Interviewer: What is the target?

Designer: A META domain-containing protein from Erwiniaceae. The site is a set of strands and adjoining loops.

Interviewer: The target sequence is MKKILPMALLALIVSGCHQHADSGLTAQQLAGQHFILQSVNGVAARSNQGQQPEIAFSDDLRLSGAICNRFFGQGELSGNVLTVKQLGSTRMICSDQQLSHWDSVVAETLSNGAQVTLERGNLTLKGGGHTLKYKAAQ

The starting 86-residue minibinder is NVADLPPAEQRRFARRMAMDLLEMVQTTPMTDKDADFFVRDLLRRQPALLDQLEEAFREVMAEFPEGFSPELREIIERILREFRAQ

Modelled complex:
């Protein structure tokens, strides 16, 4: 009995990069936007002398913000991870010790690489064992 | 919102921002791009305070002339001119 066919089934597997179904973030979604801090590790944010803690991004992801101190630096976004290798900041001490502590929290979060989620104007930065939640300013 | 504060509070905020820039440039390796973004973003977000911010930056530059390089002064003055022309 002769074999019917050599199995020369070329499965044309298009070895394409299957685009990850990505609910994630691009630089364009952060660019030119300003966000107001809502909470740090589940604790509601407080204003600093009438000013709400904030973060803002330029078109190339340079950032500027404040909690107790002002902080700034060049952001780099790789996938959904935002990193600021050299975050600069002022070095004042606020009477509100939690705001002063949160300066260190933002530095740890950004310098270690923060997983970024942005959904309906809700920005979440998660990194360094911290979760910072922001809401888009108008 | 800073624009909703009393005028004295608005001037205090504006001076605080100018002094923050001075502190950043004196105590950190802040780049010209960092300074440009700080000043530009501040003016973009606080358009109603252009007069107060302009006055505050010029007052602080006059009070602390050694804290502001010629390059930084040009950045600040250029951004102020841009926002005035709008």
């Amino acid at each position: 009995m002769k074999k019917i066919l050599p199995m020369a089934l070329l499965a044309l597997i298009v070895s394409g990069c299957h685009q990850h179904a990505d609910s994630g973030l691009t630089a364009q979604q952060l660019a030119g936007q300003h966000f107001i801090l809502q909470s740090v590790n589940g604790v509601a944010a407080r204003s600093n002398q009438g000013q709400q803690p904030e973060i803002a991004f330029s078109d190339d992801l340079r950032l500027s913000g404040a909690i107790c101190n002002r902080f700034f630096g060049q952001g780099e976004l790789s996938g959904n991870v935002l990193t600021v290798k050299q975050l600069g900041s002022t070095r004042m001490i606020c009477s509100d010790q939690q705001l002063s502590h949160w300066d260190s929290v933002v530095a740890e979060t950004l310098s270690n690489g923060a997983q970024v989620t942005l959904e309906r104007g809700n920005l979440t930065l998660k990194g360094g064992g911290h979760t910072l939640k922001y809401k888009a300013a108008q | 919102n800073v624009a909703d504060l009393p005028p004295a509070e608005q001037r205090r905020f504006a001076r605080r921002m100018a002094m923050d820039l001075l502190e950043m440039v004196q105590t950190t390796p802040m780049t010209d791009k960092d300074a440009d973004f700080f000043v530009r973003d501040l003016l973009r977000r606080q358009p109603a305070l252009l007069d107060q911010l302009e006055e505050a930056f010029r007052e602080v530059m006059a009070e602390f002339p050694e804290g502001f390089s010629p390059e930084l002064r040009e950045i600040i003055e250029r951004i102020l001119r841009e926002f005035r022309a709008q």

What meets what?

Designer: The binder's second helix lies across the strands bearing target R62, S64, R70 and F72, while its first helix reaches the loops around target Q51 and T90. All structures and binding outcomes here are computed, not measured. Each step is compared with the parent, the best design so far.

Interviewer: Does F38I improve or worsen binding?

Designer: Neither; the prediction looks neutral. In the second helix, phenylalanine rests against target R70, whereas isoleucine meets target F72. One nonpolar contact apparently substitutes for another. The parent stays.

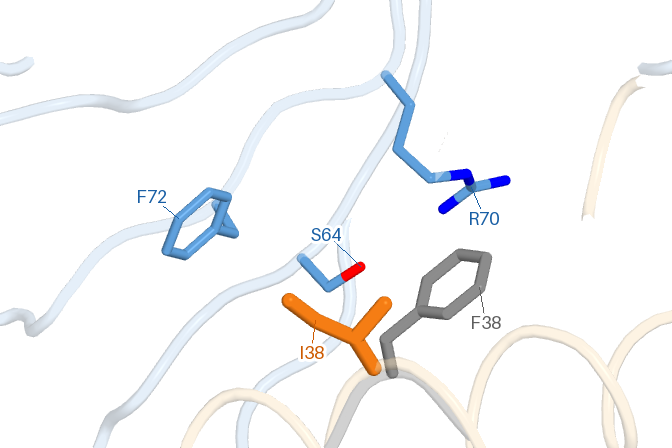
F38I near target S64, R70 and F72, with the old side chain gray, the new orange and target residues blue. In every panel, a dashed line is a polar contact in that particular model; the description keeps to bonds found in a majority of the models.

Interviewer: Which way does affinity move with F37K and F38A?

Designer: Sharply downward, by prediction, with no reliable placement of the binder. Its F37 normally covers target A56 to S58 and R62 to S64. Losing both rings probably strips away nonpolar contact, though neither change can be blamed individually.

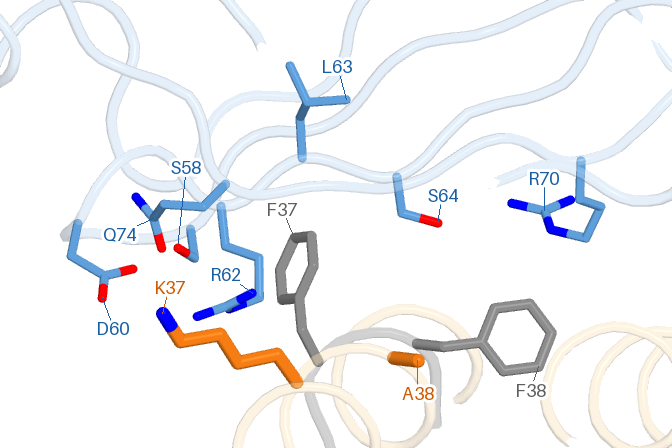
F37K and F38A laid onto the parent's pose, near target S58, R62, S64 and R70.

Interviewer: If the parent acquires D34E, where would binding go?

Designer: Far down, the model predicts, and the binding arrangement becomes uncertain. This second-helix aspartate forms a salt bridge with target R62 and touches F72. Glutamate keeps the charge, so its extra length may be the problem.

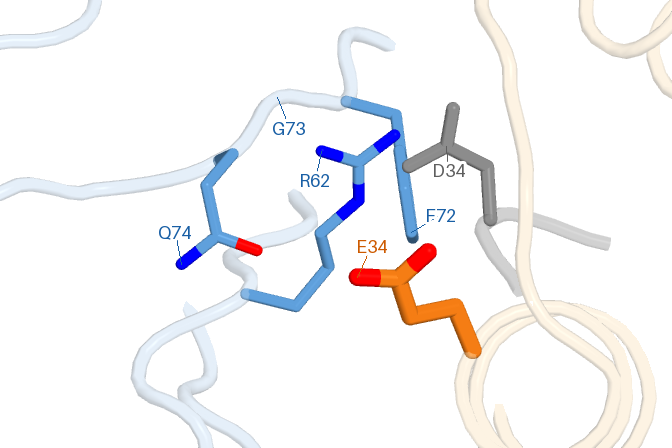
D34E near target R62 and F72.

Interviewer: How does D34Y alter recognition of the target?

Designer: Predicted recognition worsens greatly. Tyrosine still touches target R62 and F72 and adds a hydrogen bond to S64, but loses the salt bridge. The position seems to favor a side chain both short and acidic.

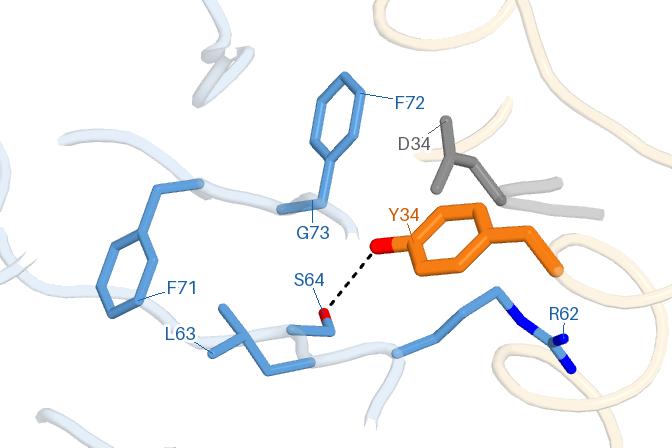
D34Y near target R62, S64 and F72.

Interviewer: Rate F37L for binding.

Designer: Very harmful, by prediction; the model cannot place the binder convincingly. Leucine remains hydrophobic, but probably cannot cover the target's strands as the broad, flat ring does.

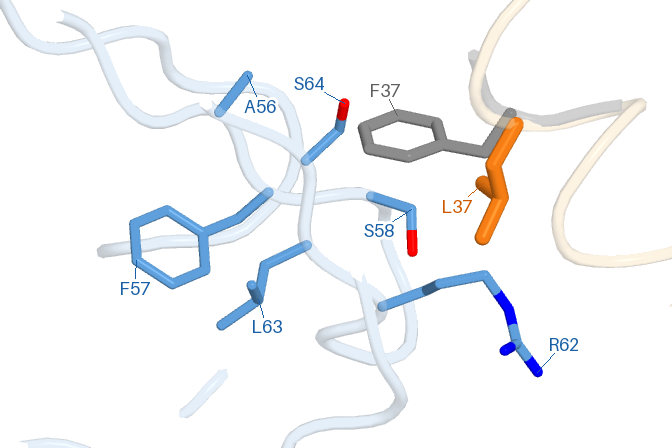
F37L laid onto the parent's pose, near target F57, R62 and S64.

Interviewer: Would E23R with F37E help or hurt?

Designer: Hurt badly, with no dependable complex predicted. In the binder's first helix, E23 touches target T90 and hydrogen-bonds to the R91 backbone. Reversing its charge may matter, but losing the F37 ring could suffice.

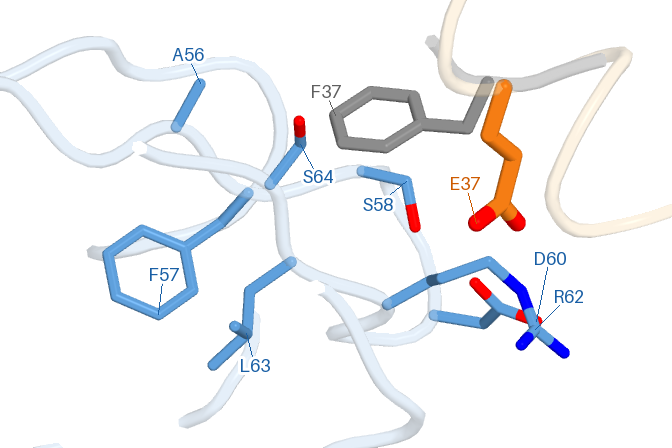
F37E laid onto the parent's pose, near target F57, D60 and R62.

Interviewer: Do E23M and F38I improve or worsen binding?

Designer: Worsen it, as modelled. Methionine lies along target T90 to M92 but cannot keep the backbone hydrogen bond, while isoleucine again trades target R70 for F72. Since F38I alone looks neutral, E23M is the likelier cause.

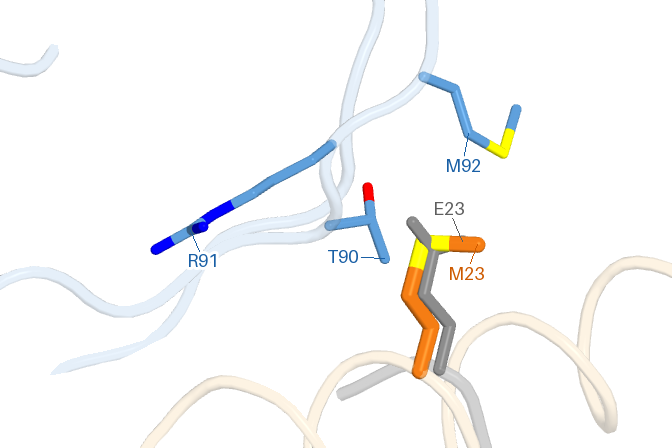
E23M near target T90, R91 and M92.

Interviewer: Where does M24F take affinity?

Designer: Steeply downward, in the prediction. This first-helix methionine sits against target R70 and F72. Phenylalanine also reaches target F71 and G88 to T90, yet binder E23 loses its hydrogen bond to R91. The rigid ring may disturb its neighbor's fit.

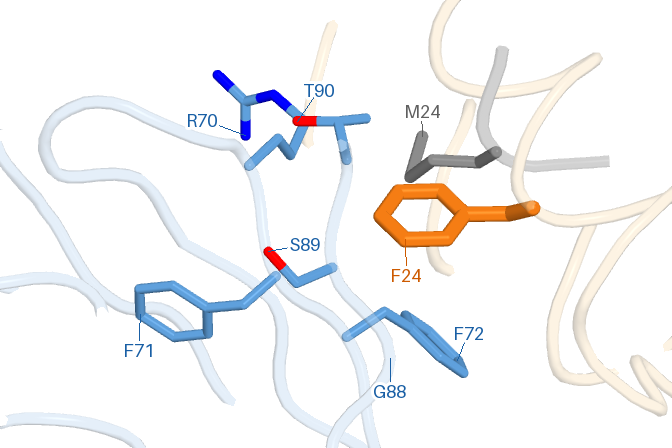
M24F near target R70, F72 and T90.

Interviewer: Suppose the parent acquires T31S. Which way would binding move?

Designer: Upward, the model predicts. Both residues, in the loop between the helices, only graze target R62. But the binder shifts: its D20 gains a salt bridge with target R70 and contact with T90, and its R16 meets target M92, while its M24 leaves R70. The benefit seems indirect. This becomes the parent.

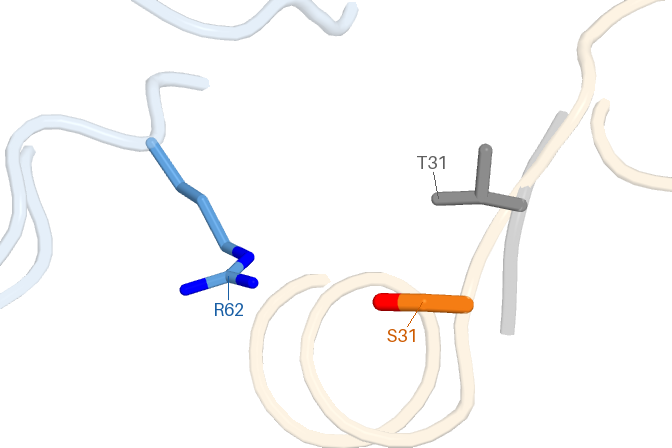
T31S near target R62.

Interviewer: What does Q46Y do to recognition?

Designer: Predicted recognition worsens. Just past the second helix, glutamine skims target Q51, and tyrosine merely brushes target H34. The binder moves, its D20 leaving target T90 and its M24 leaving F71 and G88, which may explain the decline.

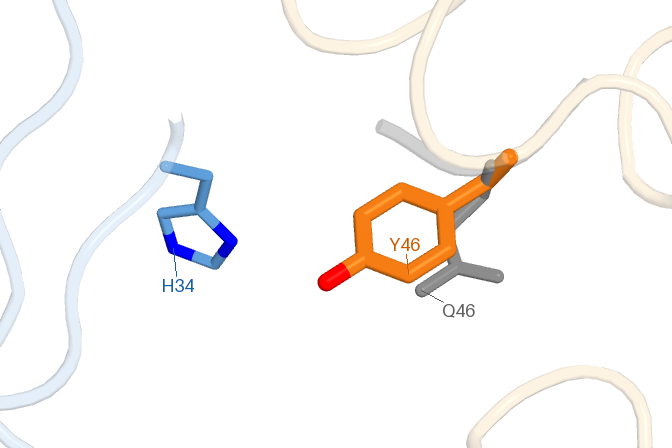
Q46Y near target H34, with the old binder laid onto the new pose.

Interviewer: How would you rate K33E with R45I?

Designer: Beneficial, by prediction. Both sit in the second helix. Glutamate turns a like-charge encounter with target R62 into a salt bridge, though it lies near target D60. Isoleucine gives up arginine's salt bridge with target E54, but removes a positive charge near R70 and rests against Q51. Reduced repulsion is plausible, though the credit cannot be divided. Both join T31S in the new parent.

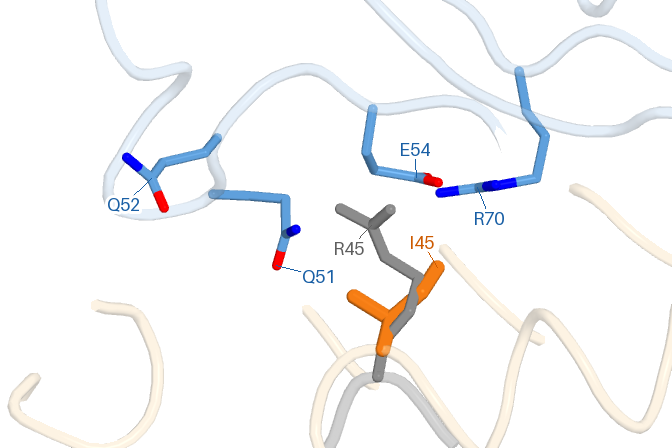
R45I near target Q51, E54 and R70.

Interviewer: Would E23S and S31Y help or hurt?

Designer: They are expected to hurt. Serine keeps contact with target T90 but loses the R91 backbone bond. Tyrosine, replacing a residue that hardly reaches the target, hydrogen-bonds to target Q86, and the binder shifts. Either change could be responsible.

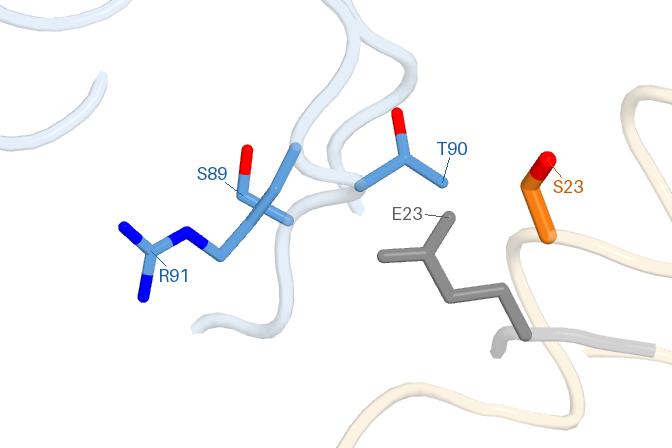
E23S near target S89, T90 and R91.

Interviewer: Is binding better or worse with E23N?

Designer: Worse, as computed. Asparagine keeps both the target T90 contact and the R91 backbone bond, so those don't explain it. Glutamate's charge or reach may matter; binder I45 and Q46 also lose hold of target Q51.

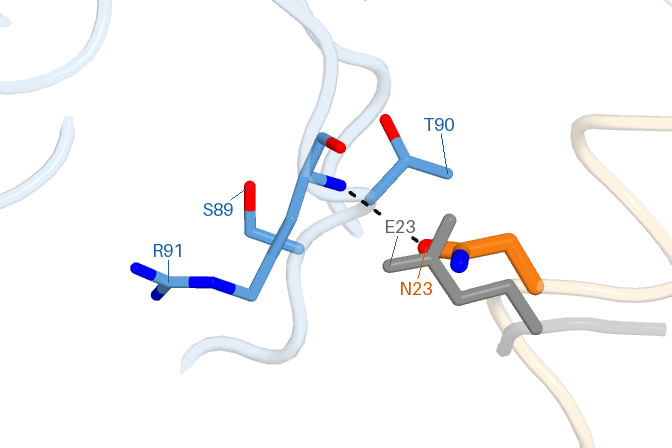
E23N near target S89, T90 and R91.

Interviewer: Which direction does affinity take with T28S?

Designer: A large predicted drop. This loop threonine touches target G88, and serine touches both G88 and F72. Elsewhere, binder R16, D20 and M24 lose contact with target M92, T90 and F71, respectively. The methyl group may help seat the first helix, but the contacts hardly explain so large a fall.

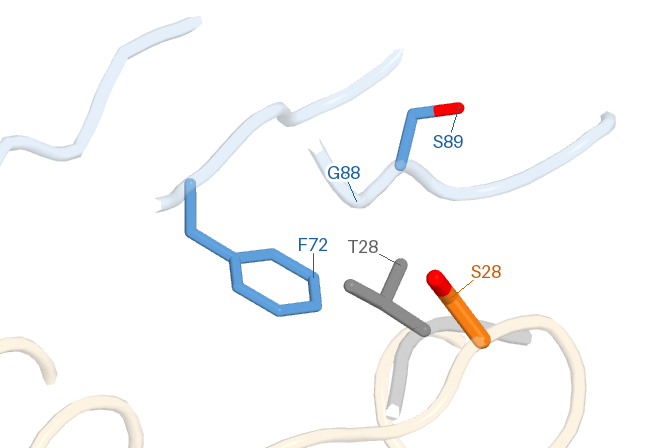
T28S near target F72, G88 and S89, with the old binder laid onto the new pose.

Interviewer: If the parent takes on M17A and M24Q, where would binding head?

Designer: Far downward, with no trustworthy arrangement predicted. Binder M17 scarcely reaches target R70, while M24 nestles against target F71, F72, G88 and S89. Polar glutamine may suit that patch poorly, although M17A could also weaken the binder's own fold.

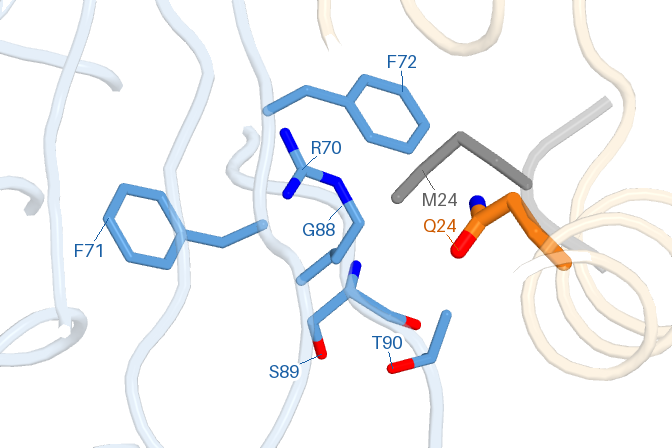
M24Q near target F71, F72, G88 and S89.

Interviewer: How do F13L and D34S affect recognition?

Designer: It worsens in the model. Leucine preserves the first helix's contact with target Q51, though binder I45 and Q46 lose theirs. Serine still touches target F72 but replaces the R62 salt bridge with a hydrogen bond. That fits a preference for aspartate, without isolating it.

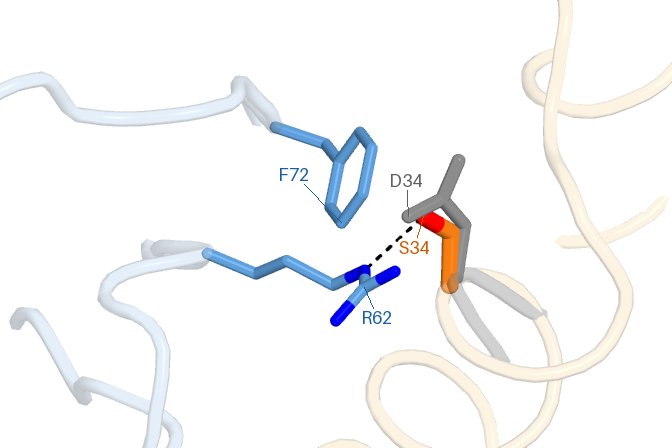
D34S near target R62 and F72.

Interviewer: Which design comes out best?

Designer: The one carrying T31S, K33E and R45I, predicted to bind far better than the start, with a confidently modelled interface.

Its sequence is NVADLPPAEQRRFARRMAMDLLEMVQTTPMSDEDADFFVRDLLRIQPALLDQLEEAFREVMAEFPEGFSPELREIIERILREFRAQ

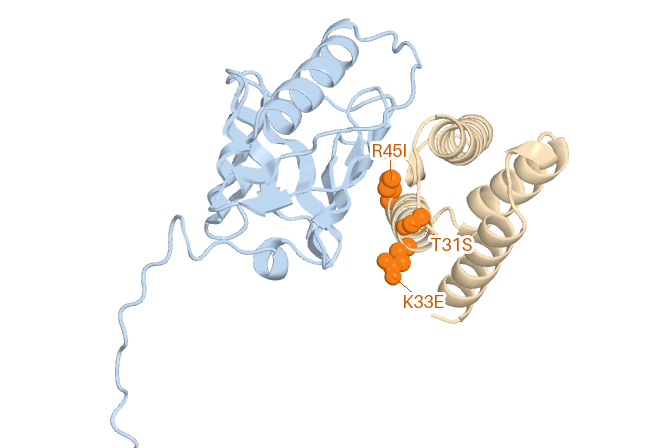
The final complex, with the target pale blue, the binder pale orange and side chains differing from the start as orange spheres.

Interviewer: What does this target want from a binder?

Designer: The predictions favor an aromatic ring at binder position 37 across the strands, and a short acid at 34 paired with target R62. They favor flexible, nonpolar methionine at 24 beside target F72, and glutamate at 23 against the T90 loop. Position 38 accepts phenylalanine or isoleucine. In the binder's connecting loop, threonine is preferred at 28 and serine at 31.

Near the target's arginines, the predictions favor dropping positive charge, with glutamate at 33 and isoleucine at 45 supported as a pair. They argue against enlarging 24 or 34, replacing the ring at 37, or putting tyrosine at 46. Added contacts alone promise little, and even conservative changes can carry a large predicted cost.